# An antibody Fv against an archaeal elongation factor-like protein

The starting design is an antibody Fv that uses both chains to cover a patch of strands and loops on the translation elongation factor-like protein of Candidatus Heimdallarchaeota archaeon.

Target: MLAEEKVGEVFKFFAEPSVAAINVSDEIKIGDEIQFLGATTCFKMKVKSMEIEGESVEKVTAGQKVGIKVPERVRPNDEVYRVTE

Starting design: VH: EVQLQESGPSLVKPSQTLSLTCSVTGDLITSNIWSWIRKFPGNKLEYMGYIDDDGSTGYHPSLKSRISITRDTSKNQHYLQLSSVTTEDTATYYCANGLPEYWGEGTLVTVSA VL: DIVLTQSPATLSVTPGDSVSLSCRASQSVSIMLHWYQQKSHESPRLLIKYVSRRESGIPSRFSGSGSGTDFTLSINSVETEDFGMYFCQQALGSDMTFGGGTKLEIK

Numbering is sequential along each chain and follows no antibody scheme. Nothing here is measured: all structures and outcomes are computed predictions.

In VH CDR-H2, Asp52, Asp53 and Asp54 form salt bridges with target Arg73, and Asp52 also reaches Arg75. VH Ile33 rests on target Ala39, while the backbone of VH Ser31 hydrogen-bonds to target Asn77. VL Ile31 and Tyr50 cover target Leu37, and the tyrosine also bonds to the backbone of target Gly38. VL Met32, Lys49 and Arg53 meet target Cys42, Glu79 and Tyr81, respectively.

Each candidate is made from the best design so far, called the parent, and compared with it.

## VH L99W

VH Leu99 in CDR-H3 only grazes target Gly38 and Ala39. After L99W, the binder is predicted to bind more loosely, so the parent stays. The tryptophan does lie against Ala39, but its large, rigid ring is probably awkward to accommodate here.

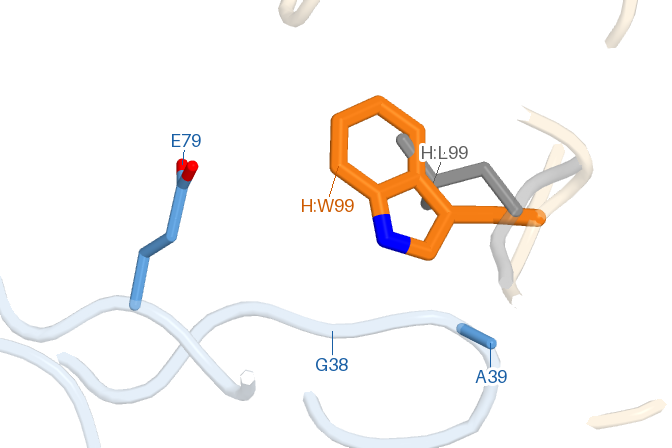
VH L99W beside target Gly38, Ala39 and Glu79, with the old side chain gray, the new one orange and target residues blue. Dashes in these pictures mark polar contacts in a single prediction; only those that persist from model to model count as bonds in the text.

## VL I31L

VL Ile31 in CDR-L1 sits against target Leu37. Predicted binding after I31L is stronger, and this candidate becomes the parent. Leucine keeps Leu37 and adds target Leu2, while VH Leu99 settles onto target Ala39. Moving the branch point outward may suit this hydrophobic patch better.

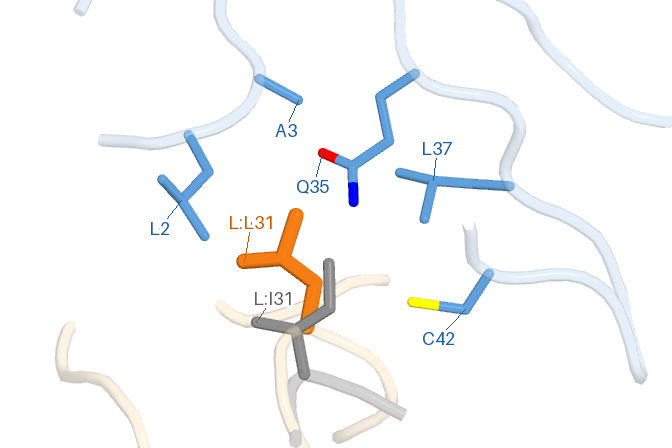
VL I31L with target Leu2, Gln35 and Leu37.

## VH D53W + VL M32V+S52L

VH Asp53 pairs with target Arg73, VL Met32 touches target Thr41 and Cys42, and VL Ser52 has no lasting contact. With these mutations, affinity is expected to fall sharply, and they are dropped. VH Trp53 trades the salt bridge for contact with target Arg75 and Pro76, VL Val32 keeps only Cys42, and VL Leu52 reaches target Leu2. The added hydrophobic contacts apparently fall short, though no single mutation can be blamed.

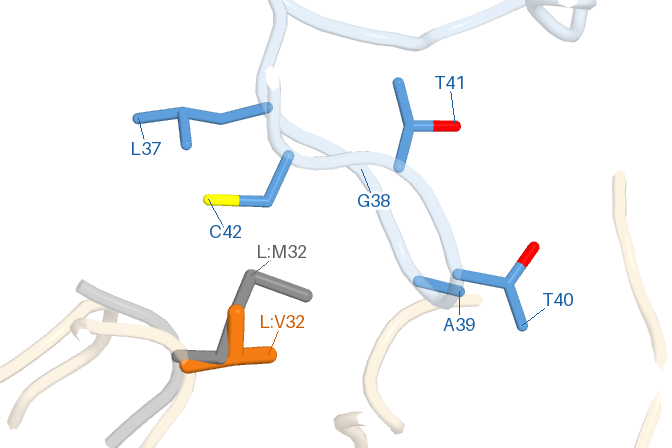
VL M32V with target Thr41, Cys42 and their neighbours.

## VL L31Y

VL Leu31 spans target Leu2 and Leu37. After L31Y, the binder is predicted to hold less tightly, so leucine stays. The tyrosine keeps Leu2 and hydrogen-bonds to the backbone of target Met1, but it leaves Leu37, and VH Leu99 comes off target Ala39. The polar bond seems a poor exchange for that packing.

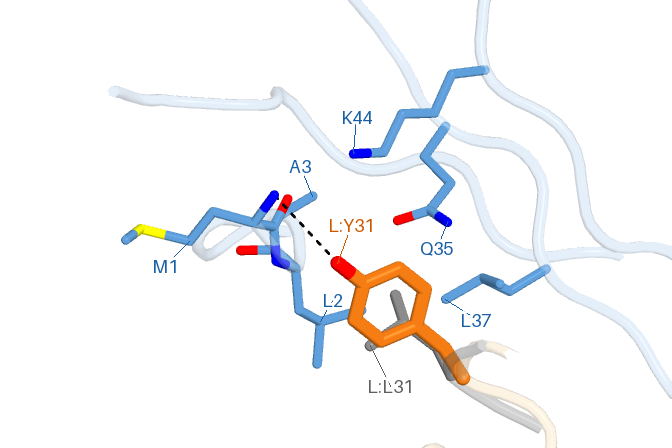
VL L31Y with target Met1, Leu2 and Leu37.

## VH D52G+S56D+L99I

In VH, Asp52 bridges to target Arg73 and Arg75, Ser56 has no steady partner, and Leu99 touches target Ala39. Binding after these mutations is predicted to be stronger, and all three carry forward. VH Asp56 takes over both arginines, Gly52 merely brushes Arg75, and VH Asp53 gains a bridge to Arg75. VH Ile99 keeps Ala39, though VL Met32 loses target Thr41. The carboxylate may be better placed at 56, but the individual effects cannot be separated.

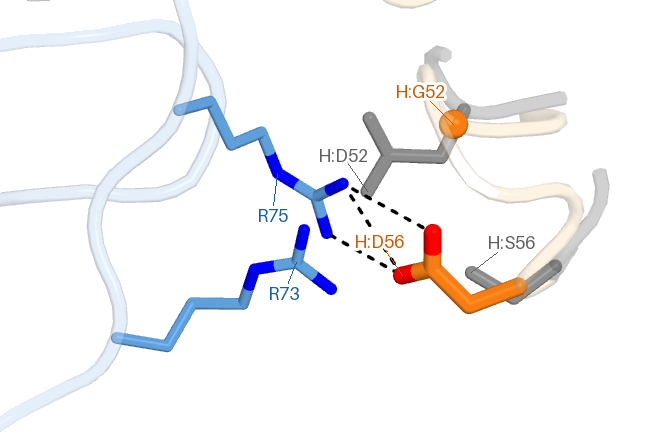
VH D52G+S56D with target Arg73 and Arg75.

## VH D56E + VL R53I

VH Asp56 pairs with target Arg73 and Arg75, while VL Arg53 lies on target Tyr81 and bonds to the backbone of target Glu4. With both mutated, affinity is expected to stay put, and the parent is kept. VH Glu56 bridges only to Arg75, which VH Asp54 now also engages. VL Ile53 retains Tyr81, and VL Leu31 adds target Gln35. Gains and losses may roughly cancel.

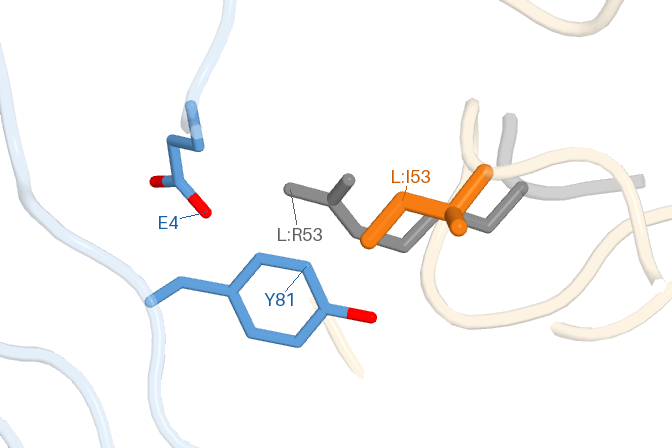
VL R53I with target Glu4 and Tyr81.

## VH D53S

VH Asp53 bridges to target Arg73 and Arg75 and leans on Pro76. After D53S, the binder is predicted to bind about as before, and the parent is unchanged. Serine only skims Pro76, while VH Ile33 gains contact with Arg75. The lost bridges appear dispensable, perhaps because VH Asp54 and Asp56 still supply negative charge.

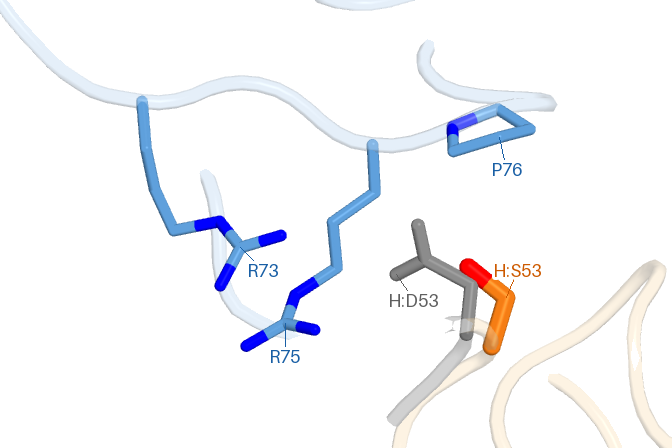
VH D53S with target Arg73, Arg75 and Pro76.

## VH D53P

The same VH Asp53, in contact with target Arg73, Arg75 and Pro76, now becomes proline. Modelled binding after D53P is weaker, so aspartate stays. Proline keeps the Pro76 contact and loses the bridges. Since serine loses them without penalty, the likelier cause is proline's constraint on the loop backbone.

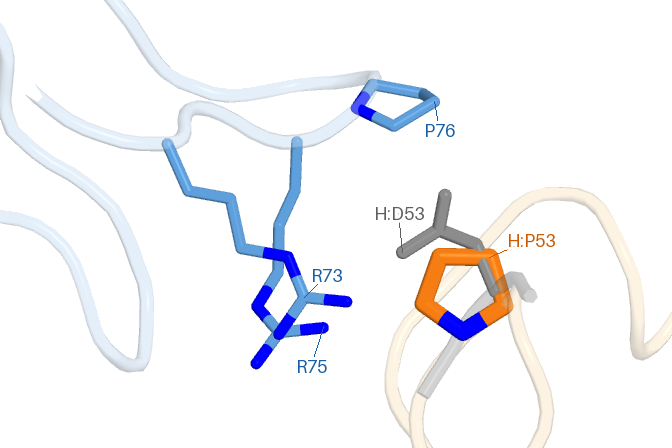
VH D53P with target Arg73, Arg75 and Pro76.

## VH S31K+G52Q + VL S52T

VH Ser31 bonds through its backbone to target Asn77, while VH Gly52 and VL Ser52 lightly touch target Arg75 and Met1, respectively. With these mutations, affinity is expected to hold level, and none is kept. VH Lys31 preserves the backbone bond, VH Gln52 lies on Arg75 and bonds to target Thr40, and VL Thr52 finds no stable partner. VH Asp54 gains Arg75 and VL Met32 gains Thr40, but VH Asp53 and Asp56 lose target Arg73, possibly offsetting the additions.

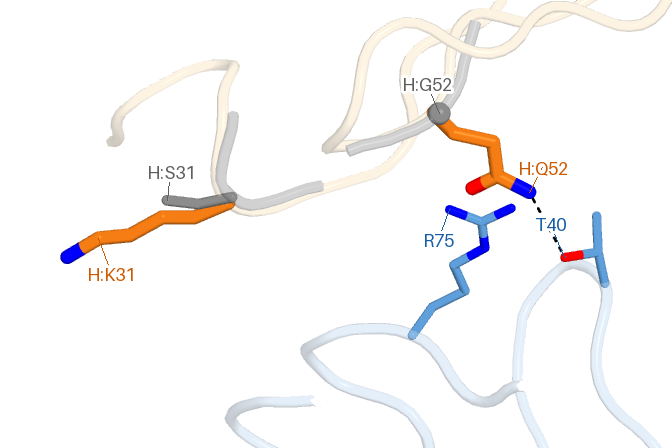
VH S31K+G52Q with target Thr40 and Arg75.

## VH G98F

VH Gly98 in CDR-H3 makes faint contact with target Ala39. After G98F, the binder is predicted to bind far more loosely, so glycine stays. Phenylalanine presses on Ala39, but VH Ile33 and Ile99 both lose it, with Ile33 now touching target Arg75. The ring appears to wedge its neighbours away from the target loop.

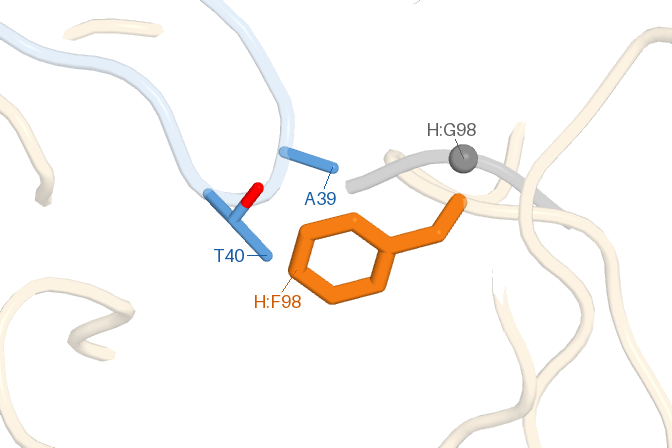
VH G98F with target Ala39 and Thr40.

## VH S31G

VH Ser31 in CDR-H1 hydrogen-bonds to target Asn77 through its backbone. Computed binding after S31G is about the same, and the parent stands. Glycine makes the same bond, and VH Asp53 adds packing against target Arg75. The serine side chain probably contributes little.

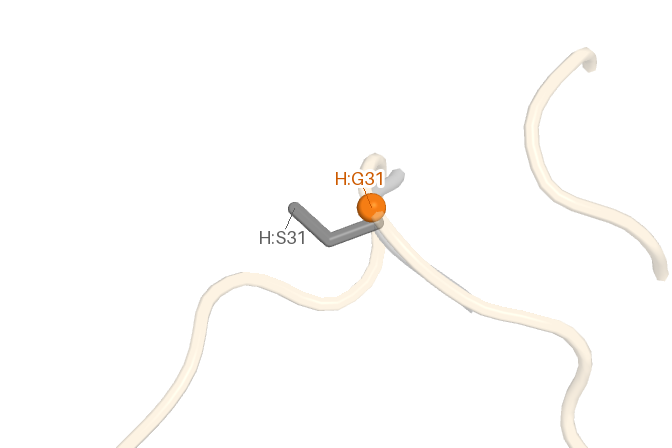
VH S31G, with no target residue near enough to be drawn.

## VH D53R+D56N + VL Y50F

VH Asp53 and Asp56 both pair with target Arg73 and Arg75, and VL Tyr50 covers target Leu37 and bonds to the Gly38 backbone. With all three mutated, affinity is expected to drop steeply, so the parent remains. The complex cannot be placed reliably, which leaves no contacts to interpret. Removing two acids, adding a positive charge near the arginines and deleting the tyrosine hydroxyl could each contribute.

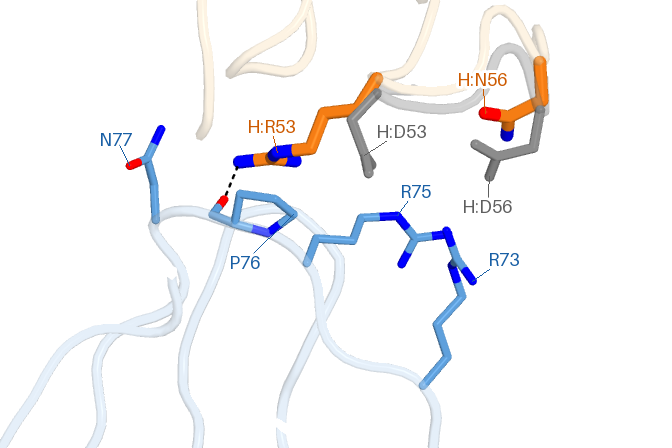
VH D53R+D56N with target Arg73, Arg75, Pro76 and Asn77.

## VH Y50W+G52I+D53N

In VH, Tyr50 rests on target Thr40, Gly52 brushes target Arg75, and Asp53 engages target Arg73, Arg75 and Pro76. After these mutations, the binder is predicted to bind much more weakly, and they are discarded. Trp50 has no steady contact, Ile52 lies on Arg75, and Asn53 keeps only Pro76. The unmutated VH Asp56 also loses both arginines, suggesting that the added bulk disrupts the loop's charge pairing.

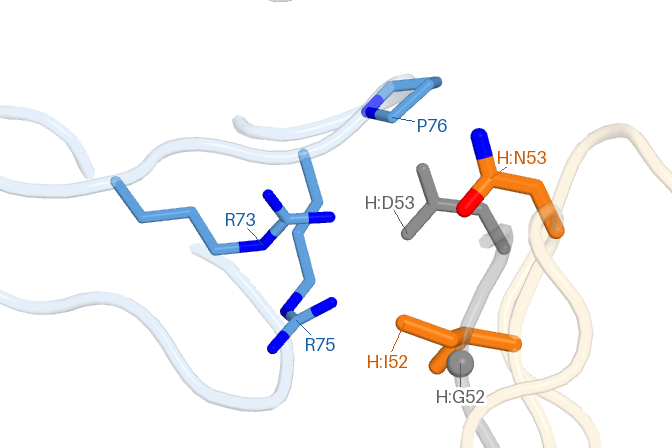
VH G52I+D53N with target Arg73, Arg75 and Pro76.

## VH Y50E + VL L31F+M32T

VH Tyr50, VL Leu31 and VL Met32 touch target Thr40, Leu37 and Cys42, respectively. Binding after these mutations is expected to be far weaker, and the parent is retained. VL Phe31 spreads over target Gln35, Leu37 and Cys42, and VL Thr32 keeps Cys42. However, VH Glu50 hardly reaches Thr40, and VH Asp56 loses both target arginines, although VH Asp54 gains Arg75. VH Tyr50 may help position the acidic loop, but it is not mutated alone here.

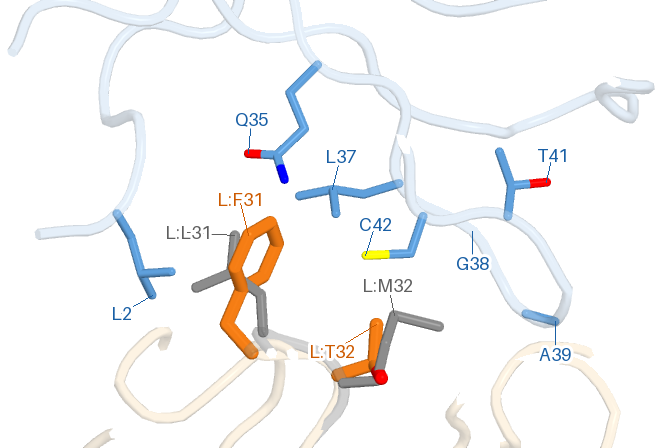
VL L31F+M32T with target Gln35, Leu37 and Cys42.

## VL Y50R

VL Tyr50 in CDR-L2 lies on target Leu37 and bonds to the Gly38 backbone. With Y50R, modelled affinity decreases, so tyrosine stays. Arginine keeps Leu37, forms a salt bridge with target Glu79 and hydrogen-bonds to target Tyr81. These polar links apparently cannot replace the ring and its bond to Gly38.

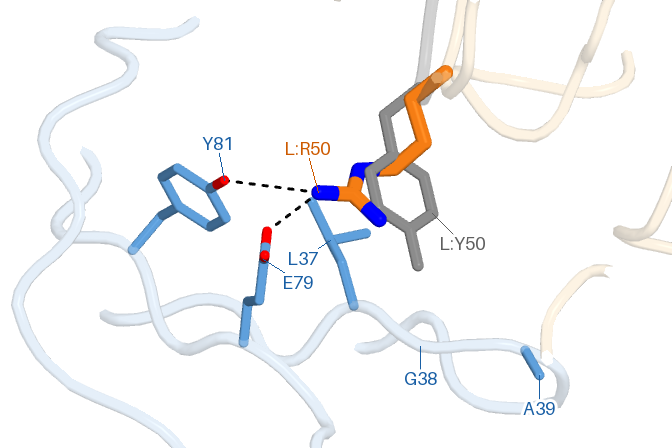
VL Y50R with target Leu37, Gly38, Glu79 and Tyr81.

## VL R53V+A91G

VL Arg53 contacts target Tyr81 and the Glu4 backbone, and VL Ala91 in CDR-L3 grazes target Ala39. After R53V+A91G, the binder is predicted to bind tighter, making this the new parent. Val53 keeps Tyr81 without the Glu4 bond, and Gly91 still only grazes Ala39. The gains lie elsewhere: VH Ile99, VL Leu31 and VL Leu92 add target Gly38, Gln35 and Thr40, respectively. Smaller side chains may let the Fv sit closer, through either mutation or both.

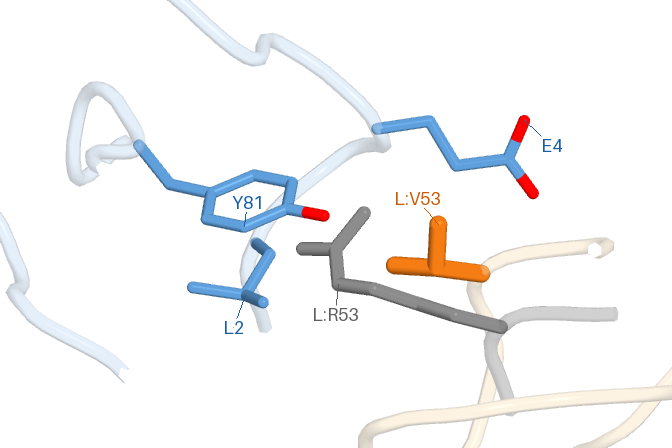
VL R53V with target Leu2, Glu4 and Tyr81.

## VH N32E+D53L + VL L92F

VH Asn32 just reaches target Asn77, VH Asp53 engages target Arg73, Arg75 and Pro76, and VL Leu92 lies along target Thr40, Thr41 and Cys42. Predicted binding after these mutations is weaker, and none carries forward. VH Glu32 picks up both arginines as VH Leu53 loses its hold on the target. VL Phe92 keeps leucine's partners, VH Ile33 gains Thr40, and VL Leu31 loses target Gln35. These contacts do not clearly explain the decline.

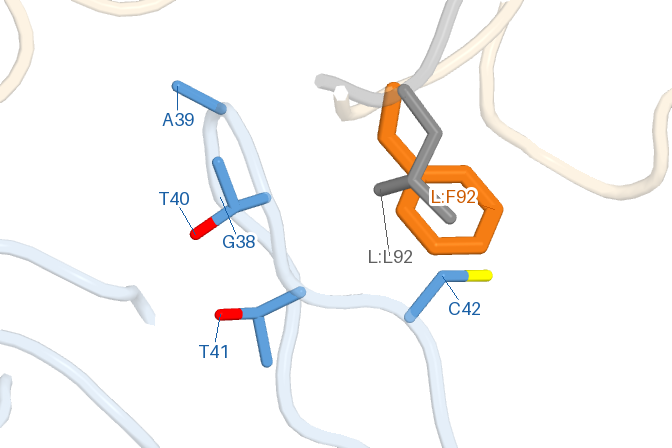
VL L92F with target Thr40, Thr41 and Cys42.

## VL Y50Q

VL Tyr50 now touches target Leu37 and Tyr81 and still bonds to the Gly38 backbone. With Y50Q, affinity is expected to fall, and the parent stays. Glutamine keeps both packing partners and hydrogen-bonds to target Glu79 and Tyr81, but not Gly38. VL Met32 gains Leu37 and Gly38, while VL Leu31 loses target Gln35 and VL Val53 loses Tyr81. As with arginine, the missing ring and backbone bond are the likely cost.

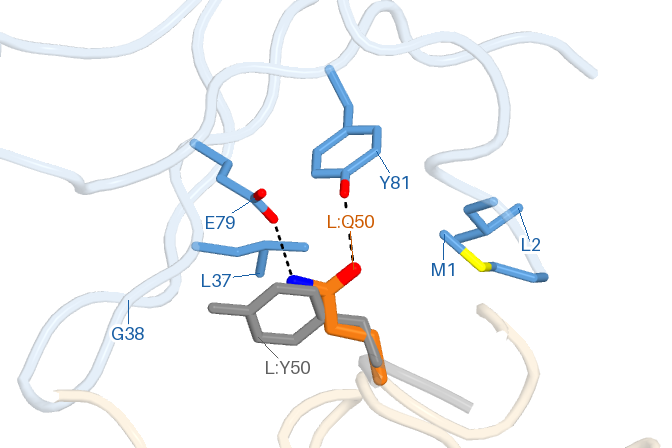
VL Y50Q with target Leu37, Gly38, Glu79 and Tyr81.

## The final design: VH D52G+S56D+L99I + VL I31L+R53V+A91G

The best design carries these six mutations. It is predicted to bind far better than the starting design, and its interface is modelled with confidence.

Final design: VH: EVQLQESGPSLVKPSQTLSLTCSVTGDLITSNIWSWIRKFPGNKLEYMGYIGDDGDTGYHPSLKSRISITRDTSKNQHYLQLSSVTTEDTATYYCANGIPEYWGEGTLVTVSA VL: DIVLTQSPATLSVTPGDSVSLSCRASQSVSLMLHWYQQKSHESPRLLIKYVSVRESGIPSRFSGSGSGTDFTLSINSVETEDFGMYFCQQGLGSDMTFGGGTKLEIK

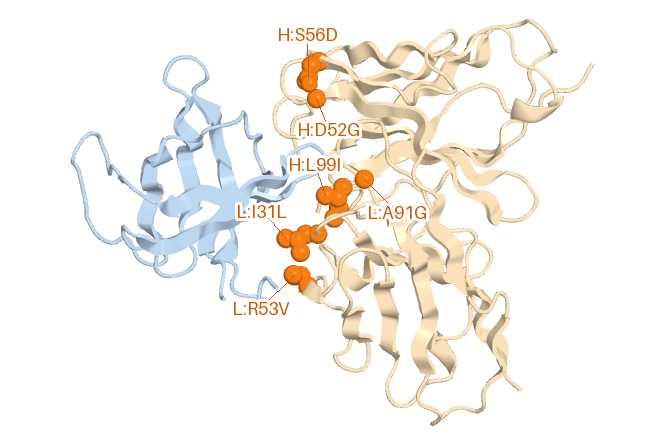
The whole final complex, with the target pale blue, the binder pale orange and side chains that differ from the start as orange spheres.

## What this target wants from a binder

Opposite target Arg73 and Arg75, the predictions favor an acidic CDR-H2, here VH Asp53, Asp54 and Asp56. Individual bridges can go, as VH D53S shows. However, candidates that cost VH Asp56 both arginines fare much worse, although each carries several mutations.

Around target Gly38 to Cys42, they favor moderately sized hydrophobic side chains with small neighbours. VH Ile33, VH Ile99 and VL Met96 surround target Ala39, and VL Gly93 bonds to it backbone to backbone. VH Tyr50, VL Leu92 and VL Met32 cover target Thr40 to Cys42, while glycine at VH 98, and perhaps VL 91, seems to leave room for that fit.

On target Leu37, leucine is preferred at VL 31 and tyrosine at VL 50, where it also bonds to the Gly38 backbone. A compact hydrophobic residue at VL 53 suffices for target Tyr81, and VL Lys49 pairs with target Glu79. VH 31 acts through its backbone and appears tolerant.

The predictions disfavor large aromatics at VH 98 and 99, tyrosine at VL 31, proline at VH 53, and trading VL Tyr50 for a flexible polar residue. A new contact is worth judging by what it displaces across the whole interface.